The target is the negative regulator GrlR, from Enterobacterales.

Target sequence: MKDGIYKLIFNTNVNRNGMLNGILTVRDGRINGGDYVCYYKGKVSGSTAEVKSVPHNKHDTNAFNGHSPVDLELRIEEHGAAYLFKGNVVGDRSNEIHGELHFLSDLA

Starting nanobody (both chains are numbered sequentially, with no antibody scheme): QVQLQESGGGLVQAGGSLRLSCAASGSVSSDHIMTWYRQAPGKQREWVATMFIDGGKMYASSVEGRFTLSRDNAKNTVYLQMNSLKPEDTAVYYCNLYQDDENYWGQGTQVTVSS

A model of the two together, with the target as the first chain:
Amino acid sequence: MKDGIYKLIFNTNVNRNGMLNGILTVRDGRINGGDYVCYYKGKVSGSTAEVKSVPHNKHDTNAFNGHSPVDLELRIEEHGAAYLFKGNVVGDRSNEIHGELHFLSDLA
Amino acid sequence: QVQLQESGGGLVQAGGSLRLSCAASGSVSSDHIMTWYRQAPGKQREWVATMFIDGGKMYASSVEGRFTLSRDNAKNTVYLQMNSLKPEDTAVYYCNLYQDDENYWGQGTQVTVSS
Repeated sequence: MKDGIYKLIFNTNVNRNGMLNGILTVRDGRINGGDYVCYYKGKVSGSTAEVKSVPHNKHDTNAFNGHSPVDLELRIEEHGAAYLFKGNVVGDRSNEIHGELHFLSDLA
Repeated sequence: QVQLQESGGGLVQAGGSLRLSCAASGSVSSDHIMTWYRQAPGKQREWVATMFIDGGKMYASSVEGRFTLSRDNAKNTVYLQMNSLKPEDTAVYYCNLYQDDENYWGQGTQVTVSS
């Protein structure tokens, strides 16, 4: 996965309010980023990623309608200028997530 | 503003096919994402399929291999071809468009699959 800053657009199968967005970085396969409710940390290896999403905003629920950290296991595919991803909460395959990463800029 | 109109729903026998359309009008960006959701009676709304900005497609596992997305960019319209329909596909199907950090919703179209 190319190093850079990405726009994240995503949803889960349980969030009924439509697509959500955030920002993340990739540096040497390490993922860091966040949205209005959660921050993310993880790593990408080949076509897979492992990401932890951790709430930082007590007033809102995360995209899985909760207030607790979640661990995600993801598959990533390149499509045109974007990366697409799909996956689930680790240990709960019924809690699915999907989305797109759109390259914005090189890293500083 | 953006307005969405779903069409193509109806009554069909199991094993049959339907094609849903979602036409977007108004200030539609070239960088939009269109998604189909569905909600069966007594169930939570669930994701069905997404057409991403660059034409990438993803499907919920329950419909993969049976449902196919396509897009007409000139008409700002996404189609959902639903084949091999099952009674469990019975639901109201909703279209969503995402652009510029905003979500827009249609009013839905009923799909009923009889056994």

Every structure and every effect on binding here is computed from a predicted complex, and none is measured.

The first candidate is I33F+F52I+N103K, and its predicted affinity class is severely compromised. In the starting binder, I33 in CDR1 rests against the target's I9 and M19, F52 in CDR2 covers target L84, G99 and E100, and N103 in CDR3 hydrogen-bonds to the backbone of target M19. The mutant cannot be placed reliably on the target, so there are no new contacts to show which mutation is responsible.

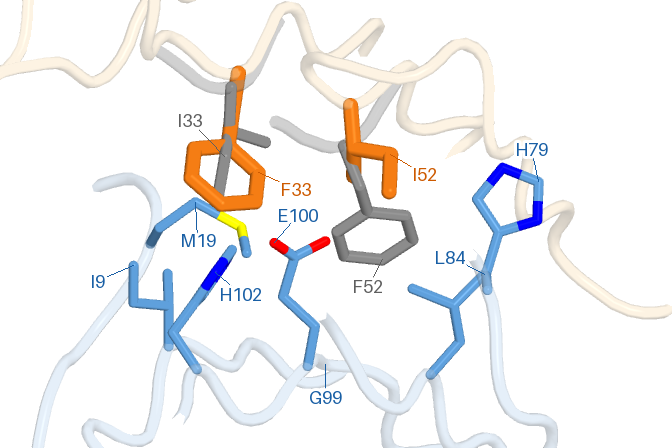
F52I and I33F near target I9, M19, L84 and E100, with old side chains in gray, new ones in orange and target residues in blue. Throughout, dashed lines are the polar contacts of just the one model drawn; the text follows the consensus of the predictions, so the two can differ.

With the starting design as the baseline, D54S+M58F raises predicted affinity. Both positions are in CDR2. D54 had a hydrogen bond to the backbone of target A81, whereas serine bonds to target E100 and uses its own backbone to engage H79 and E100. F58 keeps methionine's contacts with target L84, F85 and K86 and adds H98.

Removing a negative charge near a glutamate may help, as may the broad aromatic ring, though their shares cannot be separated. Despite losing hydrogen bonds from binder W47 and Y59, this candidate becomes the incumbent.

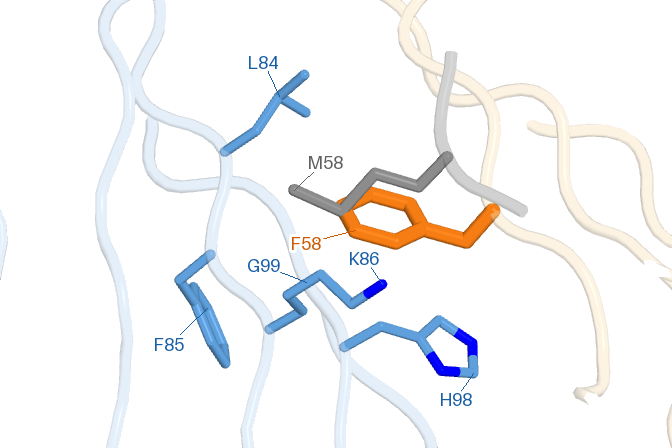
M58F beside target L84, F85, K86 and H98.

With F52H+S54M, the binder's predicted affinity falls. Histidine at 52 gains hydrogen bonds to target H98 and E100 but gives up phenylalanine's contact with M19. Methionine at 54 only grazes the target from H79 to A82, and serine's hydrogen bonds are gone. That lost anchoring could outweigh the new bonds, and the incumbent stays.

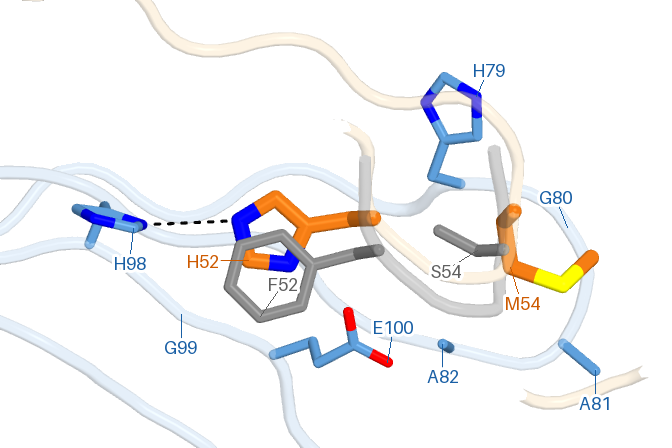
F52H and S54M with target H79, A81, H98 and E100.

When you put F52Y+Y98V into the binder, modelled affinity drops. Tyrosine at 52 keeps phenylalanine's contacts, reaches target I9 and hydrogen-bonds to H98. In CDR3, however, Y98 had lain across target I9 and M19 while bonding to N21, and the short valine reaches only M19. The smaller CDR3 footprint is a plausible cost, although the ring at 52 may contribute too.

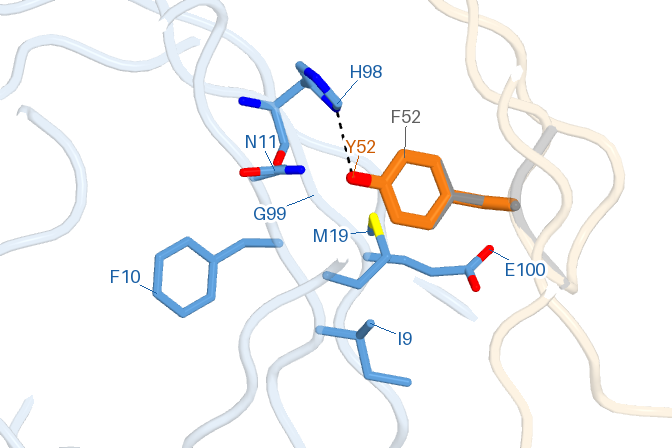
F52Y among target I9, M19, H98 and E100.

The predicted affinity class for F52L is improved. Leucine keeps the contacts with target G99 and E100 and lets go of M19, L84 and H98. Elsewhere, the binder's framework Y37 gains contact with target G18, while F58 loses L84. These contacts do not readily explain the gain, but perhaps a smaller, non-aromatic side chain seats more comfortably against the target's strand. L52 joins S54 and F58 in the new incumbent.

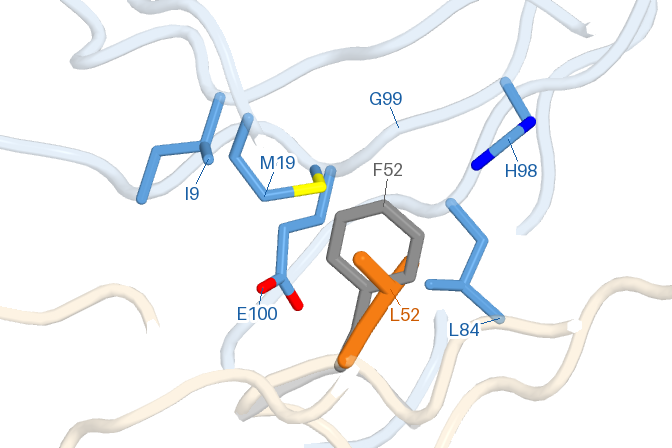
F52L with target M19, L84, H98, G99 and E100.

Against that incumbent, S54D+F58E+D101G sharply lowers predicted affinity. Aspartate at 54 touches target H79 but loses serine's hydrogen bonds, and it returns a negative charge to the neighborhood of E100. E58 forms a salt bridge with target K86, while glycine at CDR3 position 101 abandons the one with target K7. The new charge pair evidently does not make up for the other changes.

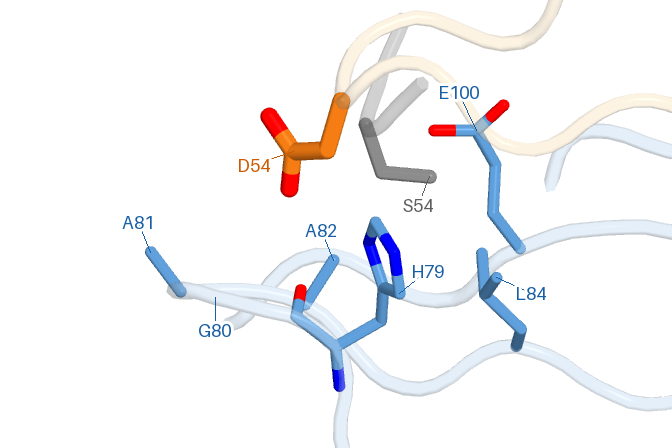
S54D near target H79, A81 and E100.

With G55L+Y98M, computed affinity declines. CDR2 position 55 only skims target H79, whether it is glycine or leucine, so the added bulk finds little to do. Methionine at 98 retains target M19 but loses I9 and the hydrogen bond to N21, which binder D101 now engages. Suspicion again falls on the missing tyrosine, though replacing a flexible glycine could also strain the loop.

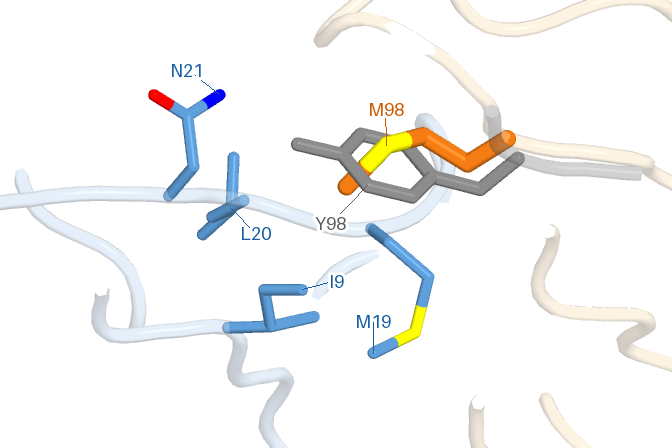
Y98M beside target I9, M19 and N21.

When you put I53P into CDR2, predicted affinity falls steeply. Isoleucine leaned on target H102 and made a backbone hydrogen bond to E100. Proline still touches E100, but that bond disappears, as does the backbone bond from neighboring S54 to E100. Proline has no amide hydrogen to donate and restricts backbone shape, so this lone mutation suggests that CDR2's main chain is an important part of the binding surface.

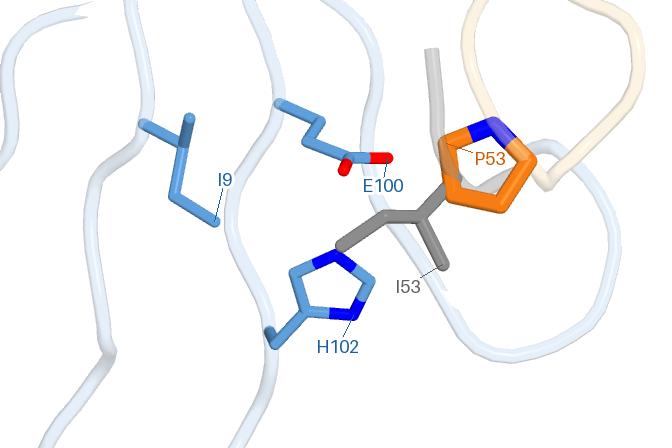
I53P with target I9, E100 and H102.

The predicted affinity class for N103A is essentially unaltered. Asparagine touched target G18 and bonded to the backbone of M19, whereas alanine makes no lasting contact. New hydrogen bonds from binder Y37 to the backbone of target N15, and from binder T50 to target H98, may compensate. The asparagine appears dispensable, but with nothing gained the incumbent keeps it.

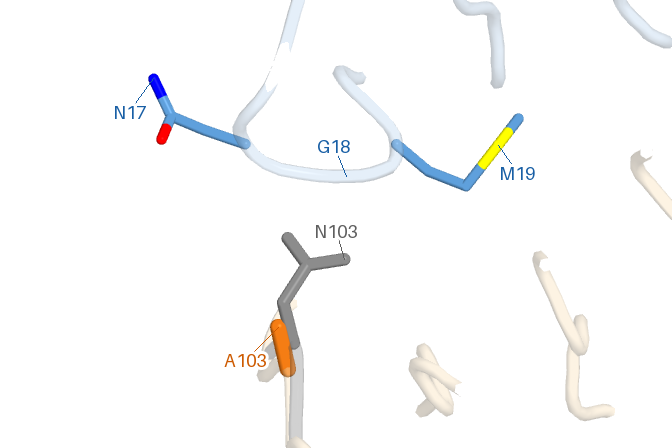
N103A next to target N17, G18 and M19.

With the incumbent as the baseline, L52M keeps modelled affinity about level. Methionine touches target G99 and E100, as leucine does, and extends to M19 and L84. Since it recovers much of phenylalanine's reach without a penalty, the earlier gain probably reflects side-chain shape or flexibility more than the shedding of contacts. L52 stays.

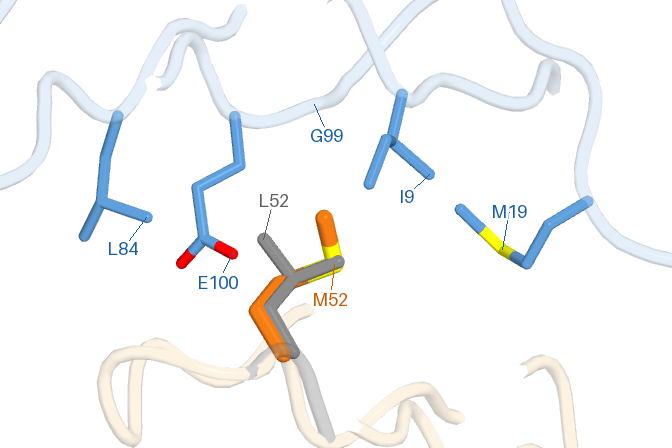
L52M among target M19, L84, G99 and E100.

With I53P+Y98L, predicted affinity plunges. Proline again removes the backbone bonds from binder positions 53 and 54 to target E100. Leucine at 98 holds on to target M19 but loses I9 and N21. Because I53P is already very costly alone, this candidate says little about the leucine.

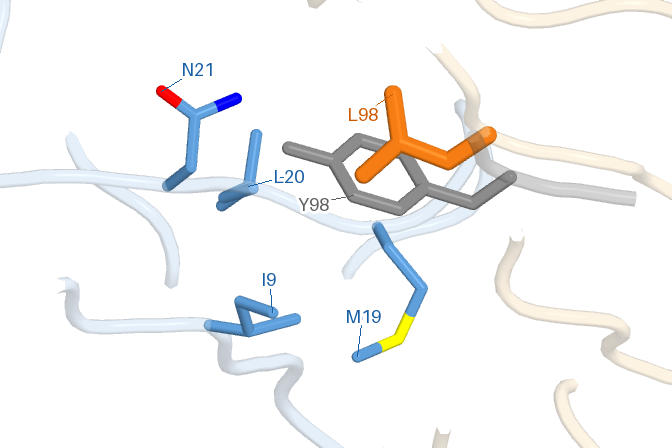
Y98L near target I9, M19 and N21.

When you put F58Q+Y98F+D101T into the binder, expected affinity drops a long way. Glutamine at 58 keeps target H98 but loses K86. Phenylalanine at 98 still covers target I9 and M19 and touches N21, but lacks the hydroxyl to bond with it. Threonine at 101 trades the salt bridge to target K7 for contact with N21. Each mutation looks modest, yet their losses may add up across both loops.

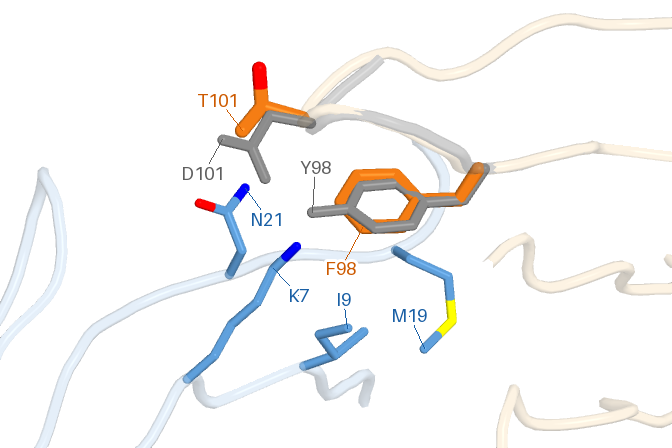
Y98F and D101T with target K7, I9, M19 and N21.

The predicted affinity class for L52Y+S54G+Y98L is heavily compromised. Tyrosine at 52 spreads across target I9, M19, L84 and H98 to E100, adding hydrogen bonds to H98 and G99. G54 preserves the backbone bonds but not serine's side-chain bond to target E100, and L98 loses the bond to N21. Binder Y37 also comes away from target R16 and G18. A well-connected residue can evidently sit in a much poorer design, perhaps because its bulk shifts the rest of the binder.

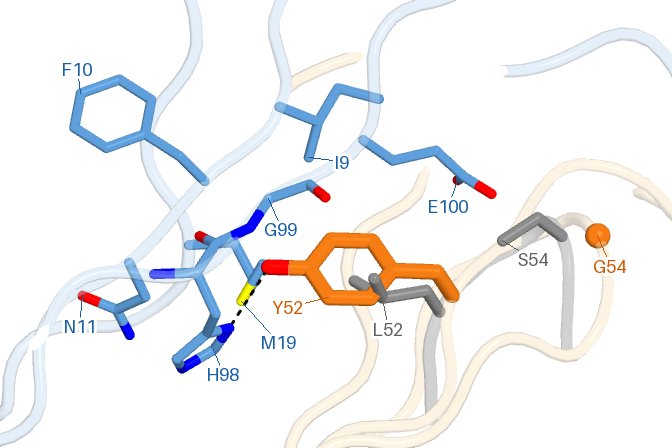
L52Y and S54G with target I9, M19, H98, G99 and E100.

Relative to the incumbent, I33F+L52N+F58L greatly lowers predicted affinity. F33 keeps target I9 but leaves M19 for E100 and H102. N52 bonds to target E100 and loses G99, while L58 exchanges K86 and H98 for L84. Binder W47, G56 and Y59 gain hydrogen bonds, but Y37 again loses target R16 and G18. The pattern suggests a less favorable seating that cannot be pinned on one mutation.

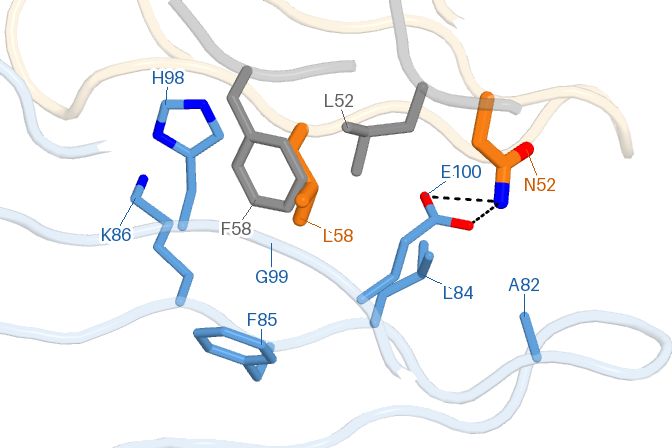
F58L and L52N near target L84, K86, H98 and E100.

With T35S+I53V+Y98N, computed affinity falls markedly. CDR1 position 35 just brushes target M19 both before and after, and valine at 53 preserves isoleucine's backbone bond to E100 and its contact with H102. The clearest change is at 98, where asparagine keeps only target M19. Losing tyrosine's reach to I9 and N21 is the likeliest cause, though the other mutations are not tested alone.

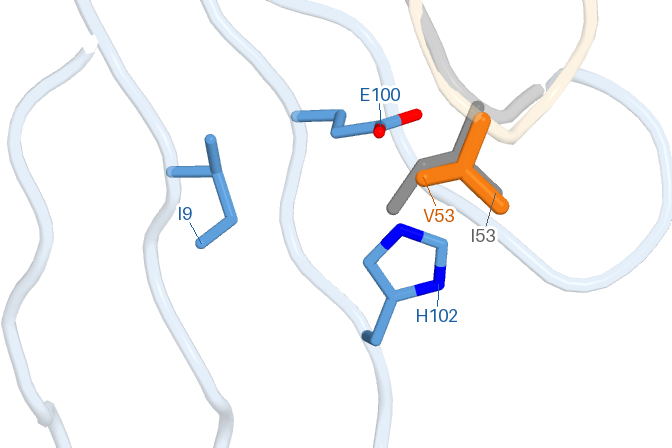
I53V beside target I9, E100 and H102.

When you put G56R+D101H into the binder, predicted affinity goes down. In CDR2, arginine replaces a glycine that hardly met the target, forming a salt bridge with target E77 and lying against L84. Histidine at 101 touches target K7 and N21 but forfeits aspartate's salt bridge, and binder S54 loses its backbone bond to target H79. The lysine may need its acidic partner, or the loop may need its glycine.

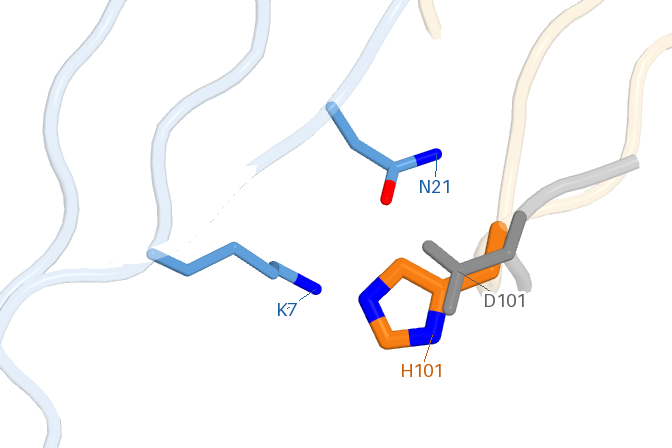
D101H with target K7 and N21.

The predicted affinity class for I33Y+L52I+Y98L is badly compromised. Y33 retains target I9 and M19 and adds hydrogen bonds to E100 and H102. I52 swaps target G99 for L84, and L98 loses the bond to N21. Binder I53 also loses its backbone bond to target E100, so a larger residue at 33 or a differently branched one at 52 may be disturbing CDR2.

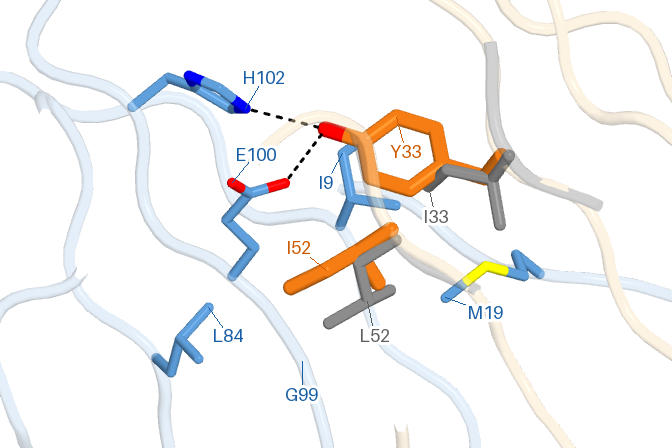
I33Y and L52I among target I9, M19, L84, E100 and H102.

With the incumbent as the baseline, H32Y+I33V+M34V raises predicted affinity. All are in CDR1, where positions 32 and 34 make no persistent target contact before or after. Valine at 33 keeps target M19 and releases I9, while binder T50 in CDR2 now touches M19 and H98 and hydrogen-bonds to H98.

The same T50 contacts appear in the much poorer previous candidate, so they are not a sufficient explanation. An indirect effect on loop shape is possible, and all three mutations are carried forward together.

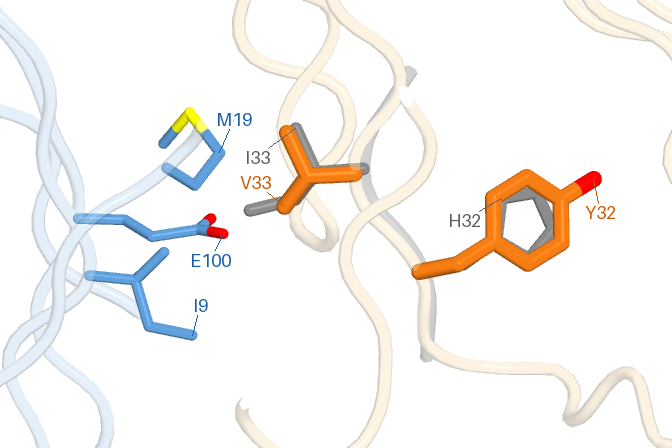
I33V and H32Y near target I9, M19 and E100.

With S54F+Y98Q+N103D, predicted affinity falls far below the new incumbent's. F54 keeps the backbone bonds and spreads onto target A81, A82 and H102, but loses serine's side-chain bond to E100. Q98 bonds to target N21 and the backbone of M19, yet gives up I9. D103 makes only glancing contact with target N17 to M19. Hydrogen bonding at 98 may not substitute for the ring, though either other mutation could share the cost.

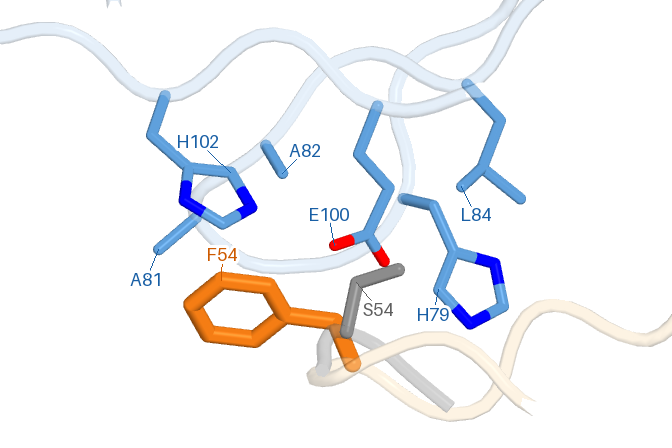
S54F with target H79, A81, A82, E100 and H102.

The best design overall carries H32Y+I33V+M34V+F52L+D54S+M58F. Its interface is confidently modelled, and its predicted affinity is far above the starting nanobody's.

Final sequence: QVQLQESGGGLVQAGGSLRLSCAASGSVSSDYVVTWYRQAPGKQREWVATMLISGGKFYASSVEGRFTLSRDNAKNTVYLQMNSLKPEDTAVYYCNLYQDDENYWGQGTQVTVSS

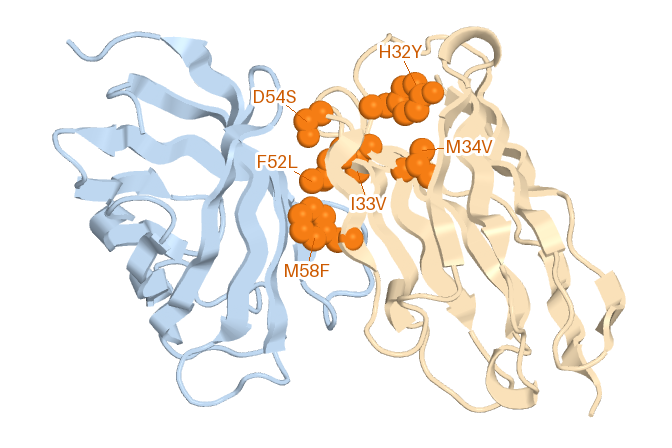
The final complex, with the target in pale blue, the binder in pale orange and side chains that differ from the start as orange spheres.

The predictions favor a binder whose CDR2 lies closely along the target around E100. That means a backbone at 53 free to hydrogen-bond, and a non-aromatic hydrophobic residue at 52, where leucine and methionine do about equally well. These are the firmest lessons, since they come from single mutations. With less certainty, the predictions favor a small hydroxyl-bearing serine at 54 for target H79 and E100, and phenylalanine at 58 against target K86 and H98.

In CDR3, they favor tyrosine at 98, which combines a ring for target I9 and M19 with a hydroxyl for N21, and aspartate at 101 opposite target K7. Every candidate replacing either fares worse, though always alongside other mutations. Position 103 tolerates alanine. In CDR1, a compact hydrophobic residue at 33 suits target M19, with valine favored in the company of Y32 and V34. Framework Y37, Q44, R45, W47 and W105 complete the interface, mostly around target N11 to G18, but are never varied.

The clearest thing to avoid is proline at 53. Aromatic residues at 33 or 52 and bulky or acidic ones at 54 also go with poorer predictions. An extra salt bridge or hydrogen bond is no guarantee of higher predicted affinity, especially when it arrives at the expense of the existing grip on target E100, I9 or K7.